Q: A leucine on one helix of the target sits ringed by aromatic side chains from the binder. The target is a bacterial S-adenosyl-L-methionine-dependent methyltransferase, and the binder is a nanobody.

Target sequence: MNKQNQNIQAIGGHILDLYLLASFKFKNPHSYTKFRQIKSLKKRTNASVFVETGTYLGVTTKRCAPIFNQVYTIELDKELAELAKSFLSNNKNVEVLQGDALKVLPQLLKREEINDALVFLDGHFSGGITACGEIPEPGIEEIKILAQHKHKIRCIVVDDFRSFGTESSFPTKFELLKAAEEYFHDYEITVHLDQLIIVK

Starting nanobody: DVQLVESGGGVVQPGGSLRLSCVASGYTVSGDVNGWYRQAPGKEREKVAHIFFENITDYADSAKGRFTISRDESKNTVYLQMNSLRPEDTAAYYCRAFVPGRNTFYWGQGTLVTVSS

This is the structural model for those sequences.
């Protein structure tokens, strides 16, 4: 009796949720795959804070907002940061930080409230007005910054692993892995699909 | 290449309504980010409204409750419905798009809205 009524209401809600998820997945397939992996790593590591370099339009950021206590995302391009702030304006646990990740990350990580962080490094972006700072692929420099705050960090993901060693301005995969081992040897370091993953 | 053409501006009395249209060509409005901006004489250009993925919208405080942004992908057109117009809404109105993949912002040429008795 009461369980049947609850199931009917739950089935209606699940149908709507599946429709929205399927529609969003078809429009943004790569972003949805990225979110599923972040969600899995969050569960594995018990992370509660999400830190992202490379906001872009904020789609991954918006998907992450419901499952983390706090979300911080860093975007170098001023106009993209303003669009992302607008897109994320109803996600009250999200802070969009405009600036170079190499300058923003150290200041962000000094905040006492940031702990149990999953850090997603995706600051390199292809084409158009995608901005880059002084270092076009800053993954190694970001790892060094994160190493000074290891006690706050449960997980680090370096996206676009395939791109390392493909251009003269990018570090090699060996150089990236060497830095990960040097600074995070006490963490579990794996390469999975197209990502370097460092788990406490 | 990419062009945005606004229309629907004109002269209207306070309390009146206008519907602005922005027809896009050179790309499809699905999957992009669209917005309306305005610039009054002697003032800086300011956001009026944005429409994002999944029809998520955002409005300037001055527009909330009076203006509605929408789009029709079958007509490749973005709209701004403006109701309860006030003299301070007098401005040139510009359509703007950000096209993912091209990573570029595009602007229309603008349409003039005058609210006066």

How do the two meet?

A: That leucine is the target's Leu83. The nanobody's CDR2 lies against it and nearby Ser86 and Phe87, while CDR3 reaches the target's Tyr56, Leu57, Glu79 and Ile129. Numbering is sequential along each chain, not by an antibody scheme. All structures and outcomes here are computed predictions, not measurements. Each variant is built on and compared with the best design so far, called the template.

Q: The binder's Gly31, in CDR1, has no lasting contact with the target. How does Gly31→Glu alter recognition?

A: Predicted recognition is essentially unchanged, so the template stays. Glu31 forms a salt bridge with target Lys27, and the backbone of binder Pro100 gains a hydrogen bond to target Tyr56. An exposed charge pair may barely repay the cost of shedding water.

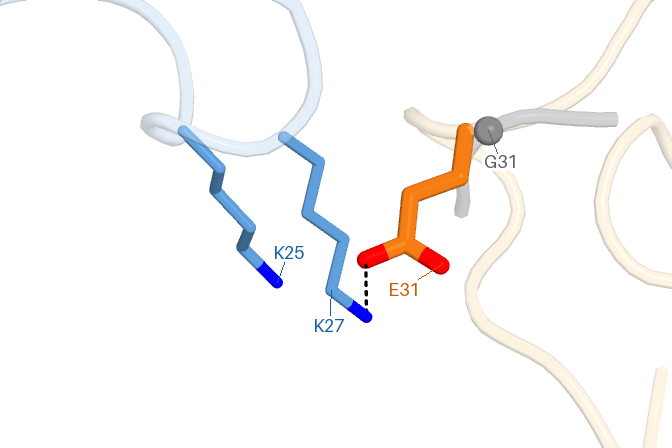
Gly31→Glu near target Lys25 and Lys27, with the old side chain gray, the new one orange and target residues blue. Throughout, dashed lines are the polar contacts of just the one model drawn; the description keeps to bonds found in a majority of the models.

Q: Asp58, in CDR2, hydrogen-bonds to target Ser86 and rests against it. Would Asp58→Ile be a step backward?

A: No, in the prediction it is more like standing still, and Asp58 remains. Isoleucine keeps the packing but cannot make the bond. Binder Lys47 bonds to that serine instead, and binder Phe53 reaches target Phe87, which may compensate.

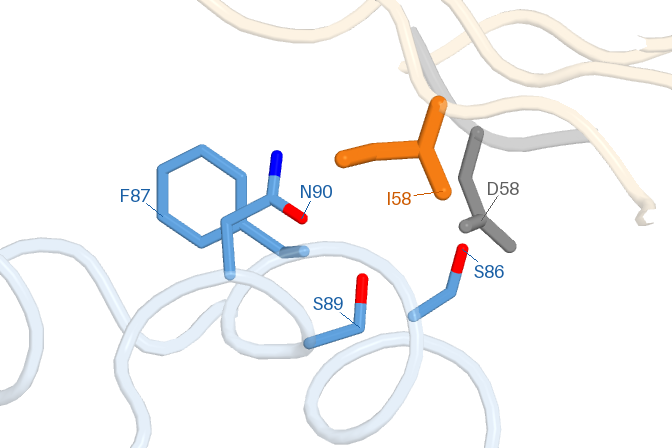
Asp58→Ile beside target Ser86, Phe87, Ser89 and Asn90.

Q: Also in CDR2, Phe52 lies against target Leu83, Ser86 and Phe87, while Glu54 grazes target Phe24. Claim: the Phe52→Thr + Glu54→Tyr variant and the template bind about equally. True or false?

A: False; the variant is predicted to bind far worse. No reliable pose emerges, so its contacts are unknown. Threonine probably covers too little of that hydrophobic patch, though the tyrosine may share the blame.

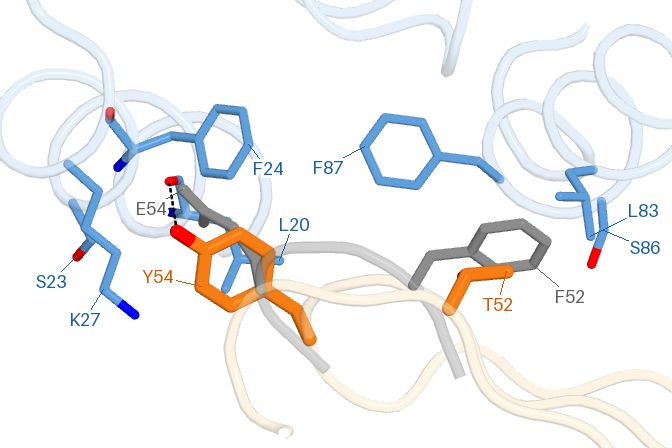
Phe52→Thr + Glu54→Tyr with target Phe24, Leu83, Ser86 and Phe87.

Q: Phe53, in CDR2, touches target Leu57 and Val59. Asn103, in CDR3, packs against and hydrogen-bonds to target Tyr56, and pairs backbones with target Ile129. Would Phe53→Gln + Asn103→Ala be worth keeping?

A: No, predicted binding declines. Gln53 retains only Val59, and Ala103 has no stable partner. New links, from binder Glu54 to target Arg63 and binder Pro100 to target Tyr56, apparently cannot make up the difference. Either swap could be responsible.

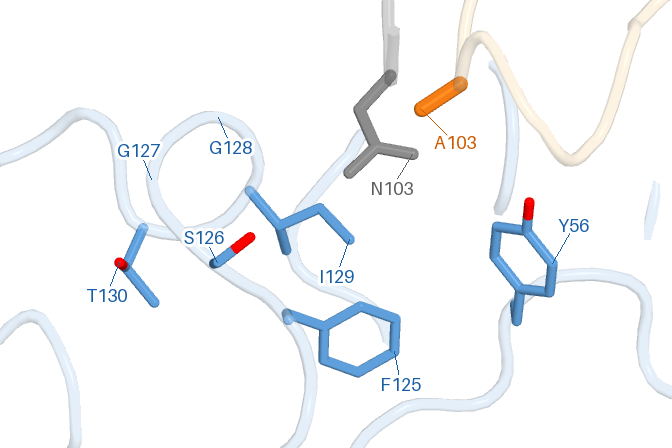
Asn103→Ala beside target Tyr56, Ile129 and Thr130.

Q: Take that same asparagine, bonded to target Tyr56 and Ile129. Does the Asn103→Met variant bind more tightly than the template?

A: No, it is expected to bind less tightly. Methionine still leans on Tyr56, but both hydrogen bonds disappear. That suggests the position needs a polar group and that packing alone is insufficient.

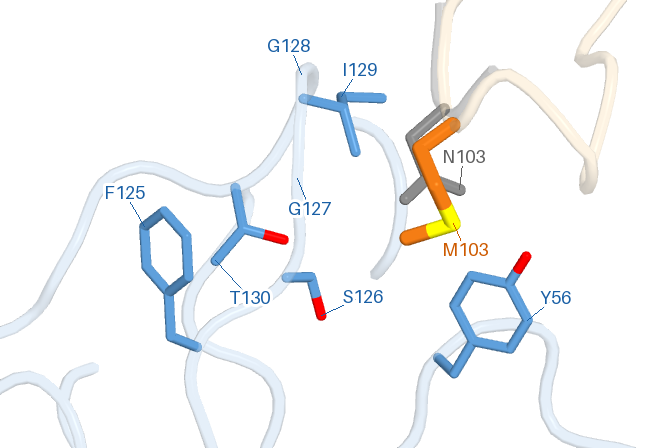
Asn103→Met with target Tyr56 and the stretch from Phe125 to Thr130.

Q: Binder Phe52 covers target Leu83, Ser86 and Phe87, and Phe105, in CDR3, meets target Glu79, Leu83 and Ile129. How does Phe52→Tyr + Phe105→Trp affect recognition?

A: Modelled recognition worsens sharply, with no dependable pose. Both rings grow and gain a polar group beside Leu83, so crowding is plausible, but their effects cannot be separated.

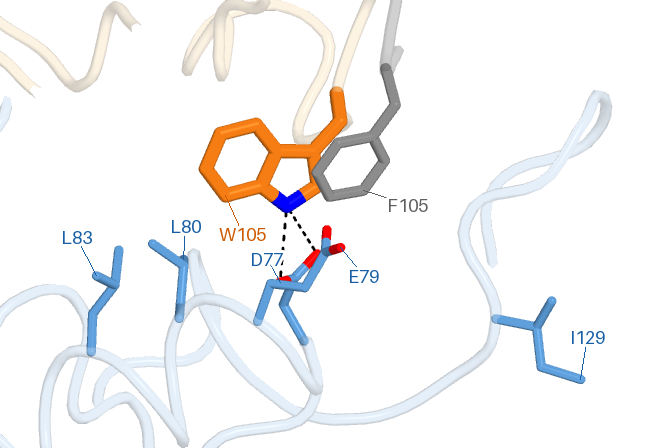
Phe105→Trp near target Glu79, Leu80, Leu83 and Ile129.

Q: With binder Phe52 on the target's Leu83 patch and binder Asn103 bonded to target Tyr56 and Ile129, would Phe52→Ile + Asn103→Gln be a step backward?

A: Yes, predicted binding falls a long way, and the binder cannot be placed with confidence. Isoleucine is hydrophobic but lacks a flat ring, and glutamine carries its amide farther out. Either change of shape might spoil the fit.

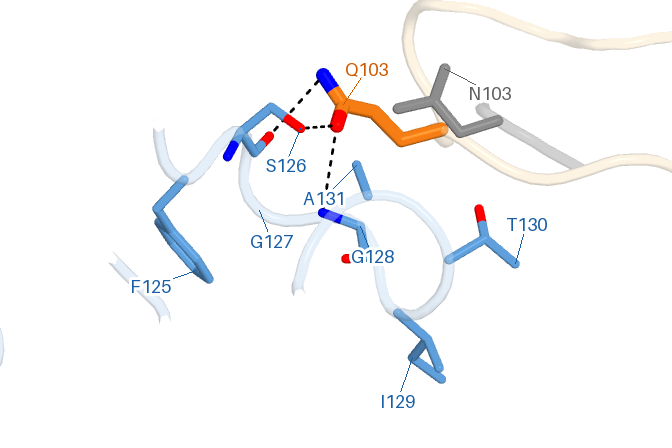
Asn103→Gln beside the target stretch from Phe125 to Ala131.

Q: Ile56, in CDR2, contacts target Lys62 and Phe87, and binder Phe105 contacts target Glu79, Leu83 and Ile129. Claim: Ile56→Tyr + Phe105→Ile leaves binding about equal. True or false?

A: False; computed binding is much weaker, again without a trustworthy pose. Tyrosine may be too bulky at 56, or isoleucine may cover less of the target than the ring at 105 does.

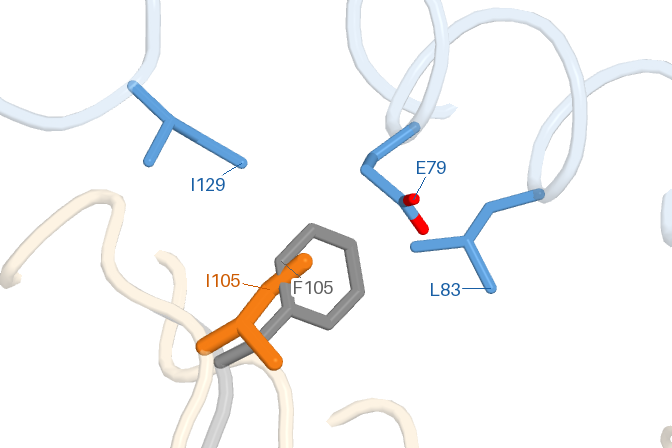
Phe105→Ile with target Glu79, Leu83 and Ile129.

Q: Gly101, in CDR3, only brushes target Tyr56. If Gly101→Ser were adopted, would it be worth keeping?

A: Yes, predicted binding improves, and this variant becomes the template. The contacts don't explain it: Ser101 has no consistent partner, and binder Asn103 stops packing against target Tyr56. Serine might restrain the loop, since it allows fewer backbone shapes than glycine.

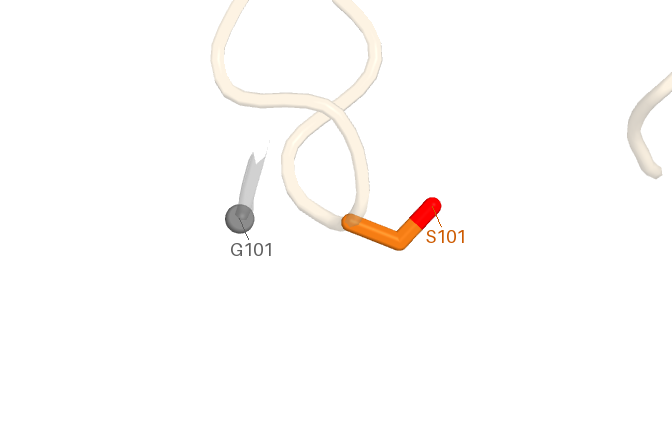
Gly101→Ser, with no target residue close enough to be drawn.

Q: In this template, binder Glu54 just grazes target Lys25. Does the Glu54→Tyr variant bind more tightly?

A: No, less tightly, according to the prediction. The tyrosine finds target Leu20, but binder His50 loses its hydrogen bond to target Ser86. Accommodating the large ring may disturb how CDR2 sits on the helix.

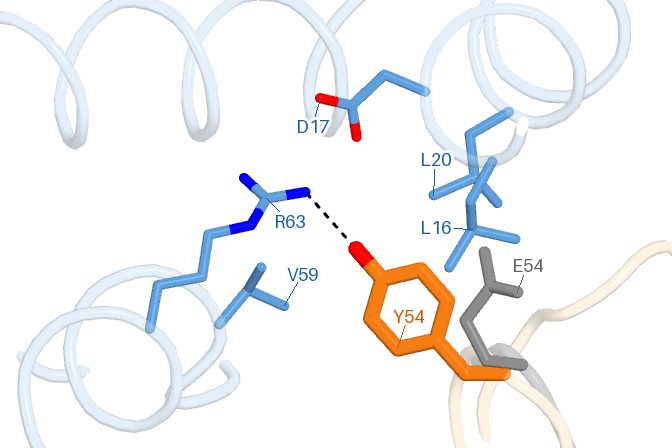
Glu54→Tyr near target Leu20, Val59 and Arg63, with the old binder laid onto the new pose.

Q: Binder Ile56 rests on target Lys62 and Phe87, and Pro100, in CDR3, on target Leu57. What does Ile56→Thr + Pro100→Ile do to recognition?

A: Recognition improves in the prediction, and both swaps join Ser101 in the template. Thr56 keeps Phe87 but lets go of Lys62, while Ile100 holds Leu57 and adds target Lys27. Wider packing at 100 or a more polar residue near Lys62 could help; neither swap can take sole credit.

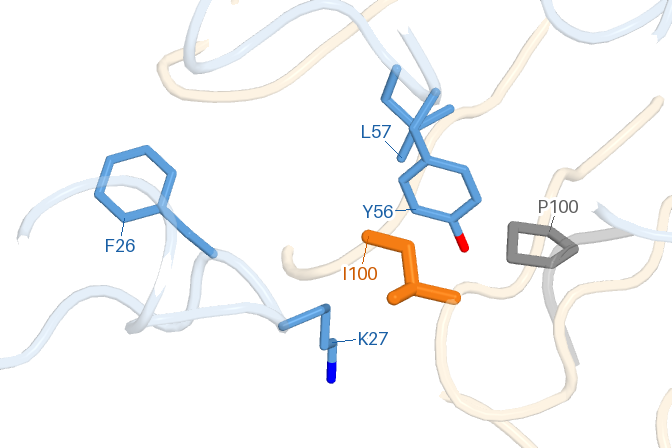
Pro100→Ile with target Phe26, Lys27, Tyr56 and Leu57.

Q: Phe98, in CDR3, nestles among target Tyr56, Leu57, Leu80 and Leu83. Would Phe98→Leu set the binder back?

A: Yes, predicted binding worsens greatly. Leucine reaches Leu57 and Leu83 but misses Tyr56 and Leu80. The pose shifts, with binder Val33 sliding from target Leu83 to Leu57 and binder Phe105 leaving target Leu80. This hydrophobic hollow seems to need the full ring.

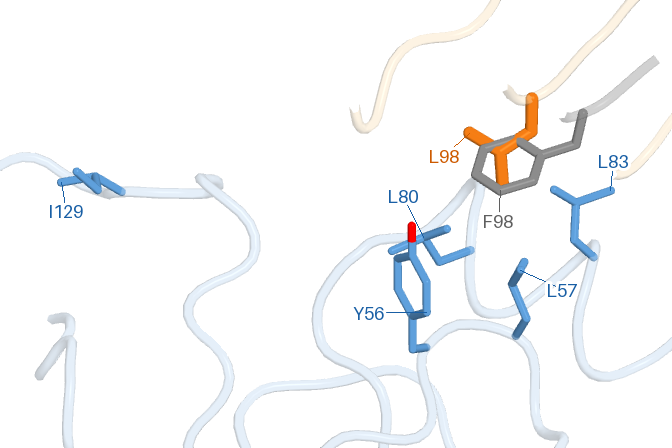
Phe98→Leu among target Tyr56, Leu57, Leu80 and Leu83.

Q: Val33, in CDR1, touches target Leu83, and binder Phe105 now lies on target Glu79, Leu80 and Leu83. Claim: Val33→Tyr + Phe105→Lys binds about as well as the template. True or false?

A: False; it is modelled as far worse. Tyr33 contacts target Leu57 and Leu83, while Lys105 forms salt bridges with target Asp77 and Glu79 and touches Ile129. But the binder moves, and its His50 and Asp58 lose hydrogen bonds to target Ser86 and Ser89, respectively. Added bulk at 33 or lost hydrophobic cover at 105 may outweigh the charge pairs.

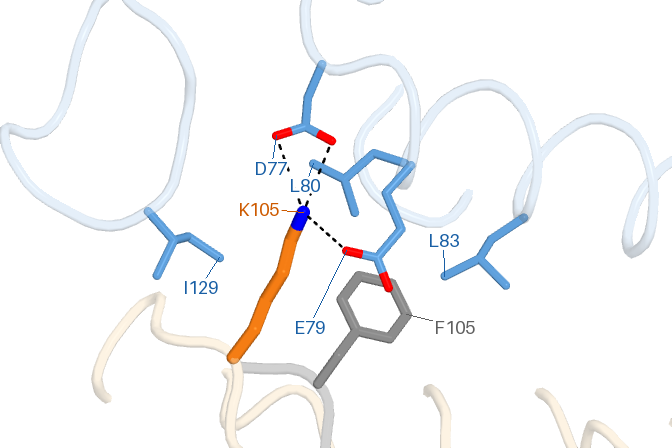
Phe105→Lys near target Asp77, Glu79, Leu80 and Leu83.

Q: Binder Ile100 lies against target Lys27 and Leu57. Would Ile100→Gly be worth adopting?

A: No, binding is expected to decline. Glycine merely skims target Tyr56, the pose changes, and binder Glu54 comes off target Phe24. Proline and isoleucine both reach Leu57, so a nonpolar side chain here probably helps seat the loop.

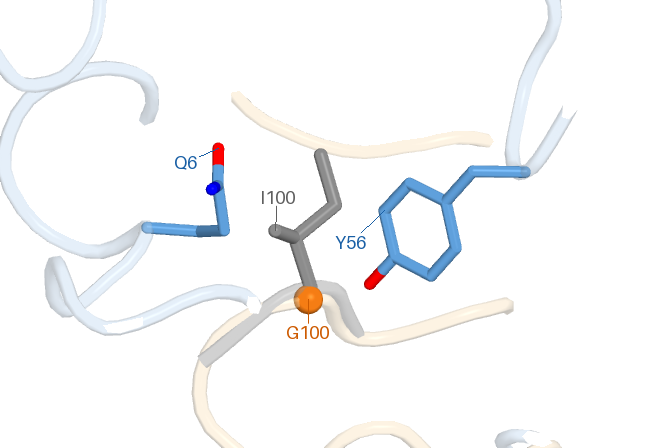
Ile100→Gly near target Gln6 and Tyr56, with the old binder laid onto the new pose.

Q: Binder Phe53 now touches target Phe24, Leu57, Val59 and Phe87, and Arg96, in CDR3, forms a salt bridge with target Glu79. Does Phe53→Leu + Arg96→His bind more tightly than the template?

A: No, the prediction has it binding much less tightly. Neither new residue holds a contact, and the binder repositions. Leucine is smaller than phenylalanine, and histidine is shorter than arginine and mostly neutral, so either could account for the drop.

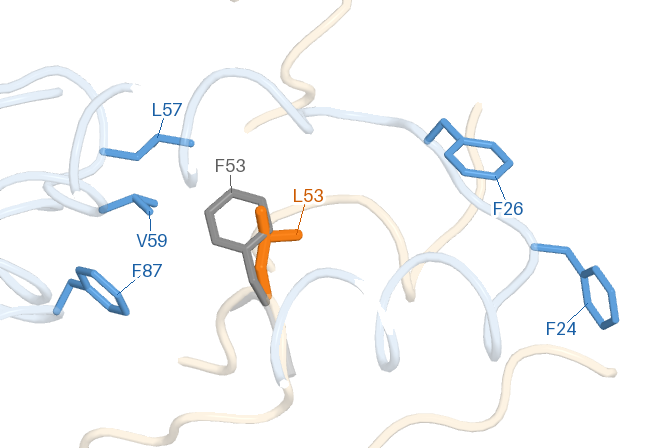
Phe53→Leu with target Phe24, Leu57, Val59 and Phe87.

Q: Binder Phe52 still covers target Leu83, Ser86 and Phe87, while binder Asp58 hydrogen-bonds to target Ser86 and Ser89. How does Phe52→Tyr + Asp58→Asn change recognition?

A: Predicted recognition worsens. Tyr52 keeps the packing and bonds to the target backbone at Leu83 and Phe87, and Asn58 bonds to target Ser89 and the Ser86 backbone. Binder Lys47 replaces His50 in bonding to target Ser86, and binder Phe53 leaves target Phe87. Burying a hydroxyl may cost more than its bonds return, though the asparagine could also contribute.

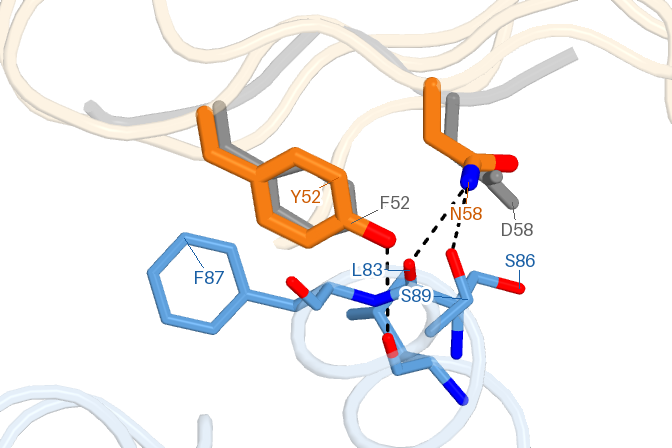
Phe52→Tyr + Asp58→Asn beside target Leu83, Ser86, Phe87 and Ser89.

Q: Binder Glu54 rests against target Phe24. Would Glu54→Asp be a step backward?

A: No, it is a predicted step forward, and becomes the template. The pose shifts, Asp54 forms a salt bridge with target Lys62 and packs against Phe87, and binder Thr56 also hydrogen-bonds to that lysine. The charge is unchanged, so the shorter side chain probably places it better.

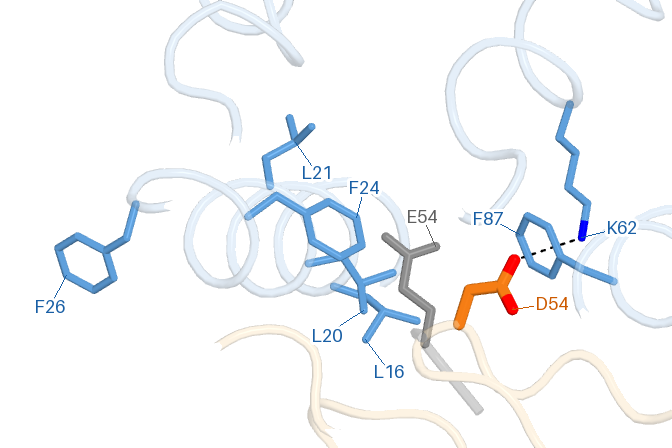
Glu54→Asp with target Phe24, Lys62 and Phe87.

Q: Which design comes out best overall?

A: The one carrying Glu54→Asp + Ile56→Thr + Pro100→Ile + Gly101→Ser. It is predicted to bind far better than the starting nanobody, and its interface is modelled with confidence.

Final sequence: DVQLVESGGGVVQPGGSLRLSCVASGYTVSGDVNGWYRQAPGKEREKVAHIFFDNTTDYADSAKGRFTISRDESKNTVYLQMNSLRPEDTAAYYCRAFVISRNTFYWGQGTLVTVSS

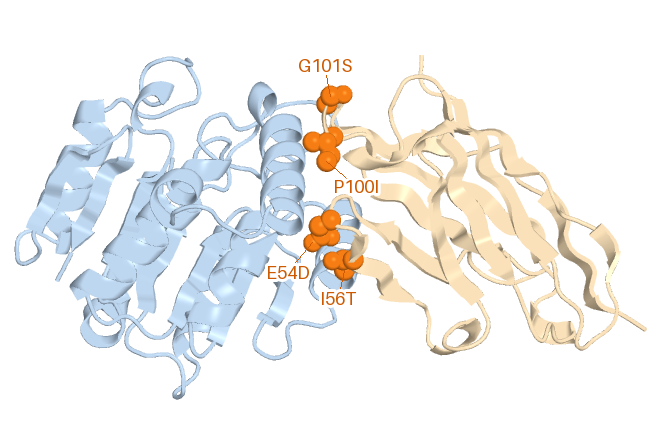
The whole final complex, with the target pale blue, the binder pale orange and the side chains that differ from the start as orange spheres.

Q: What does this target want from a binder?

A: The predictions favor aromatic cover for the hydrophobic surface formed by target Leu57, Val59, Leu80, Leu83 and Phe87. The evidence is clearest for binder Phe98. Phe52, Phe53 and Phe105 also look worth keeping, though they are only ever changed alongside another residue. Binder position 100 suits a nonpolar side chain that reaches target Leu57.

Around that core, the predictions favor well-placed polar groups: binder Asp54 and Thr56 at target Lys62, Arg96 at target Glu79, and Asn103 at target Tyr56 and Thr130. Binder His50 and Asp58 bond to target Ser86, although position 58 tolerates isoleucine. Serine is preferred to glycine at binder position 101, for reasons the contacts leave open.

They argue against shrinking the side chains at binder positions 98 and 100, putting a bulky ring at 54, or giving up the hydrogen bonds at 103. An added salt bridge or hydrogen bond does not by itself promise better predicted binding, especially when the hydrophobic packing is disturbed.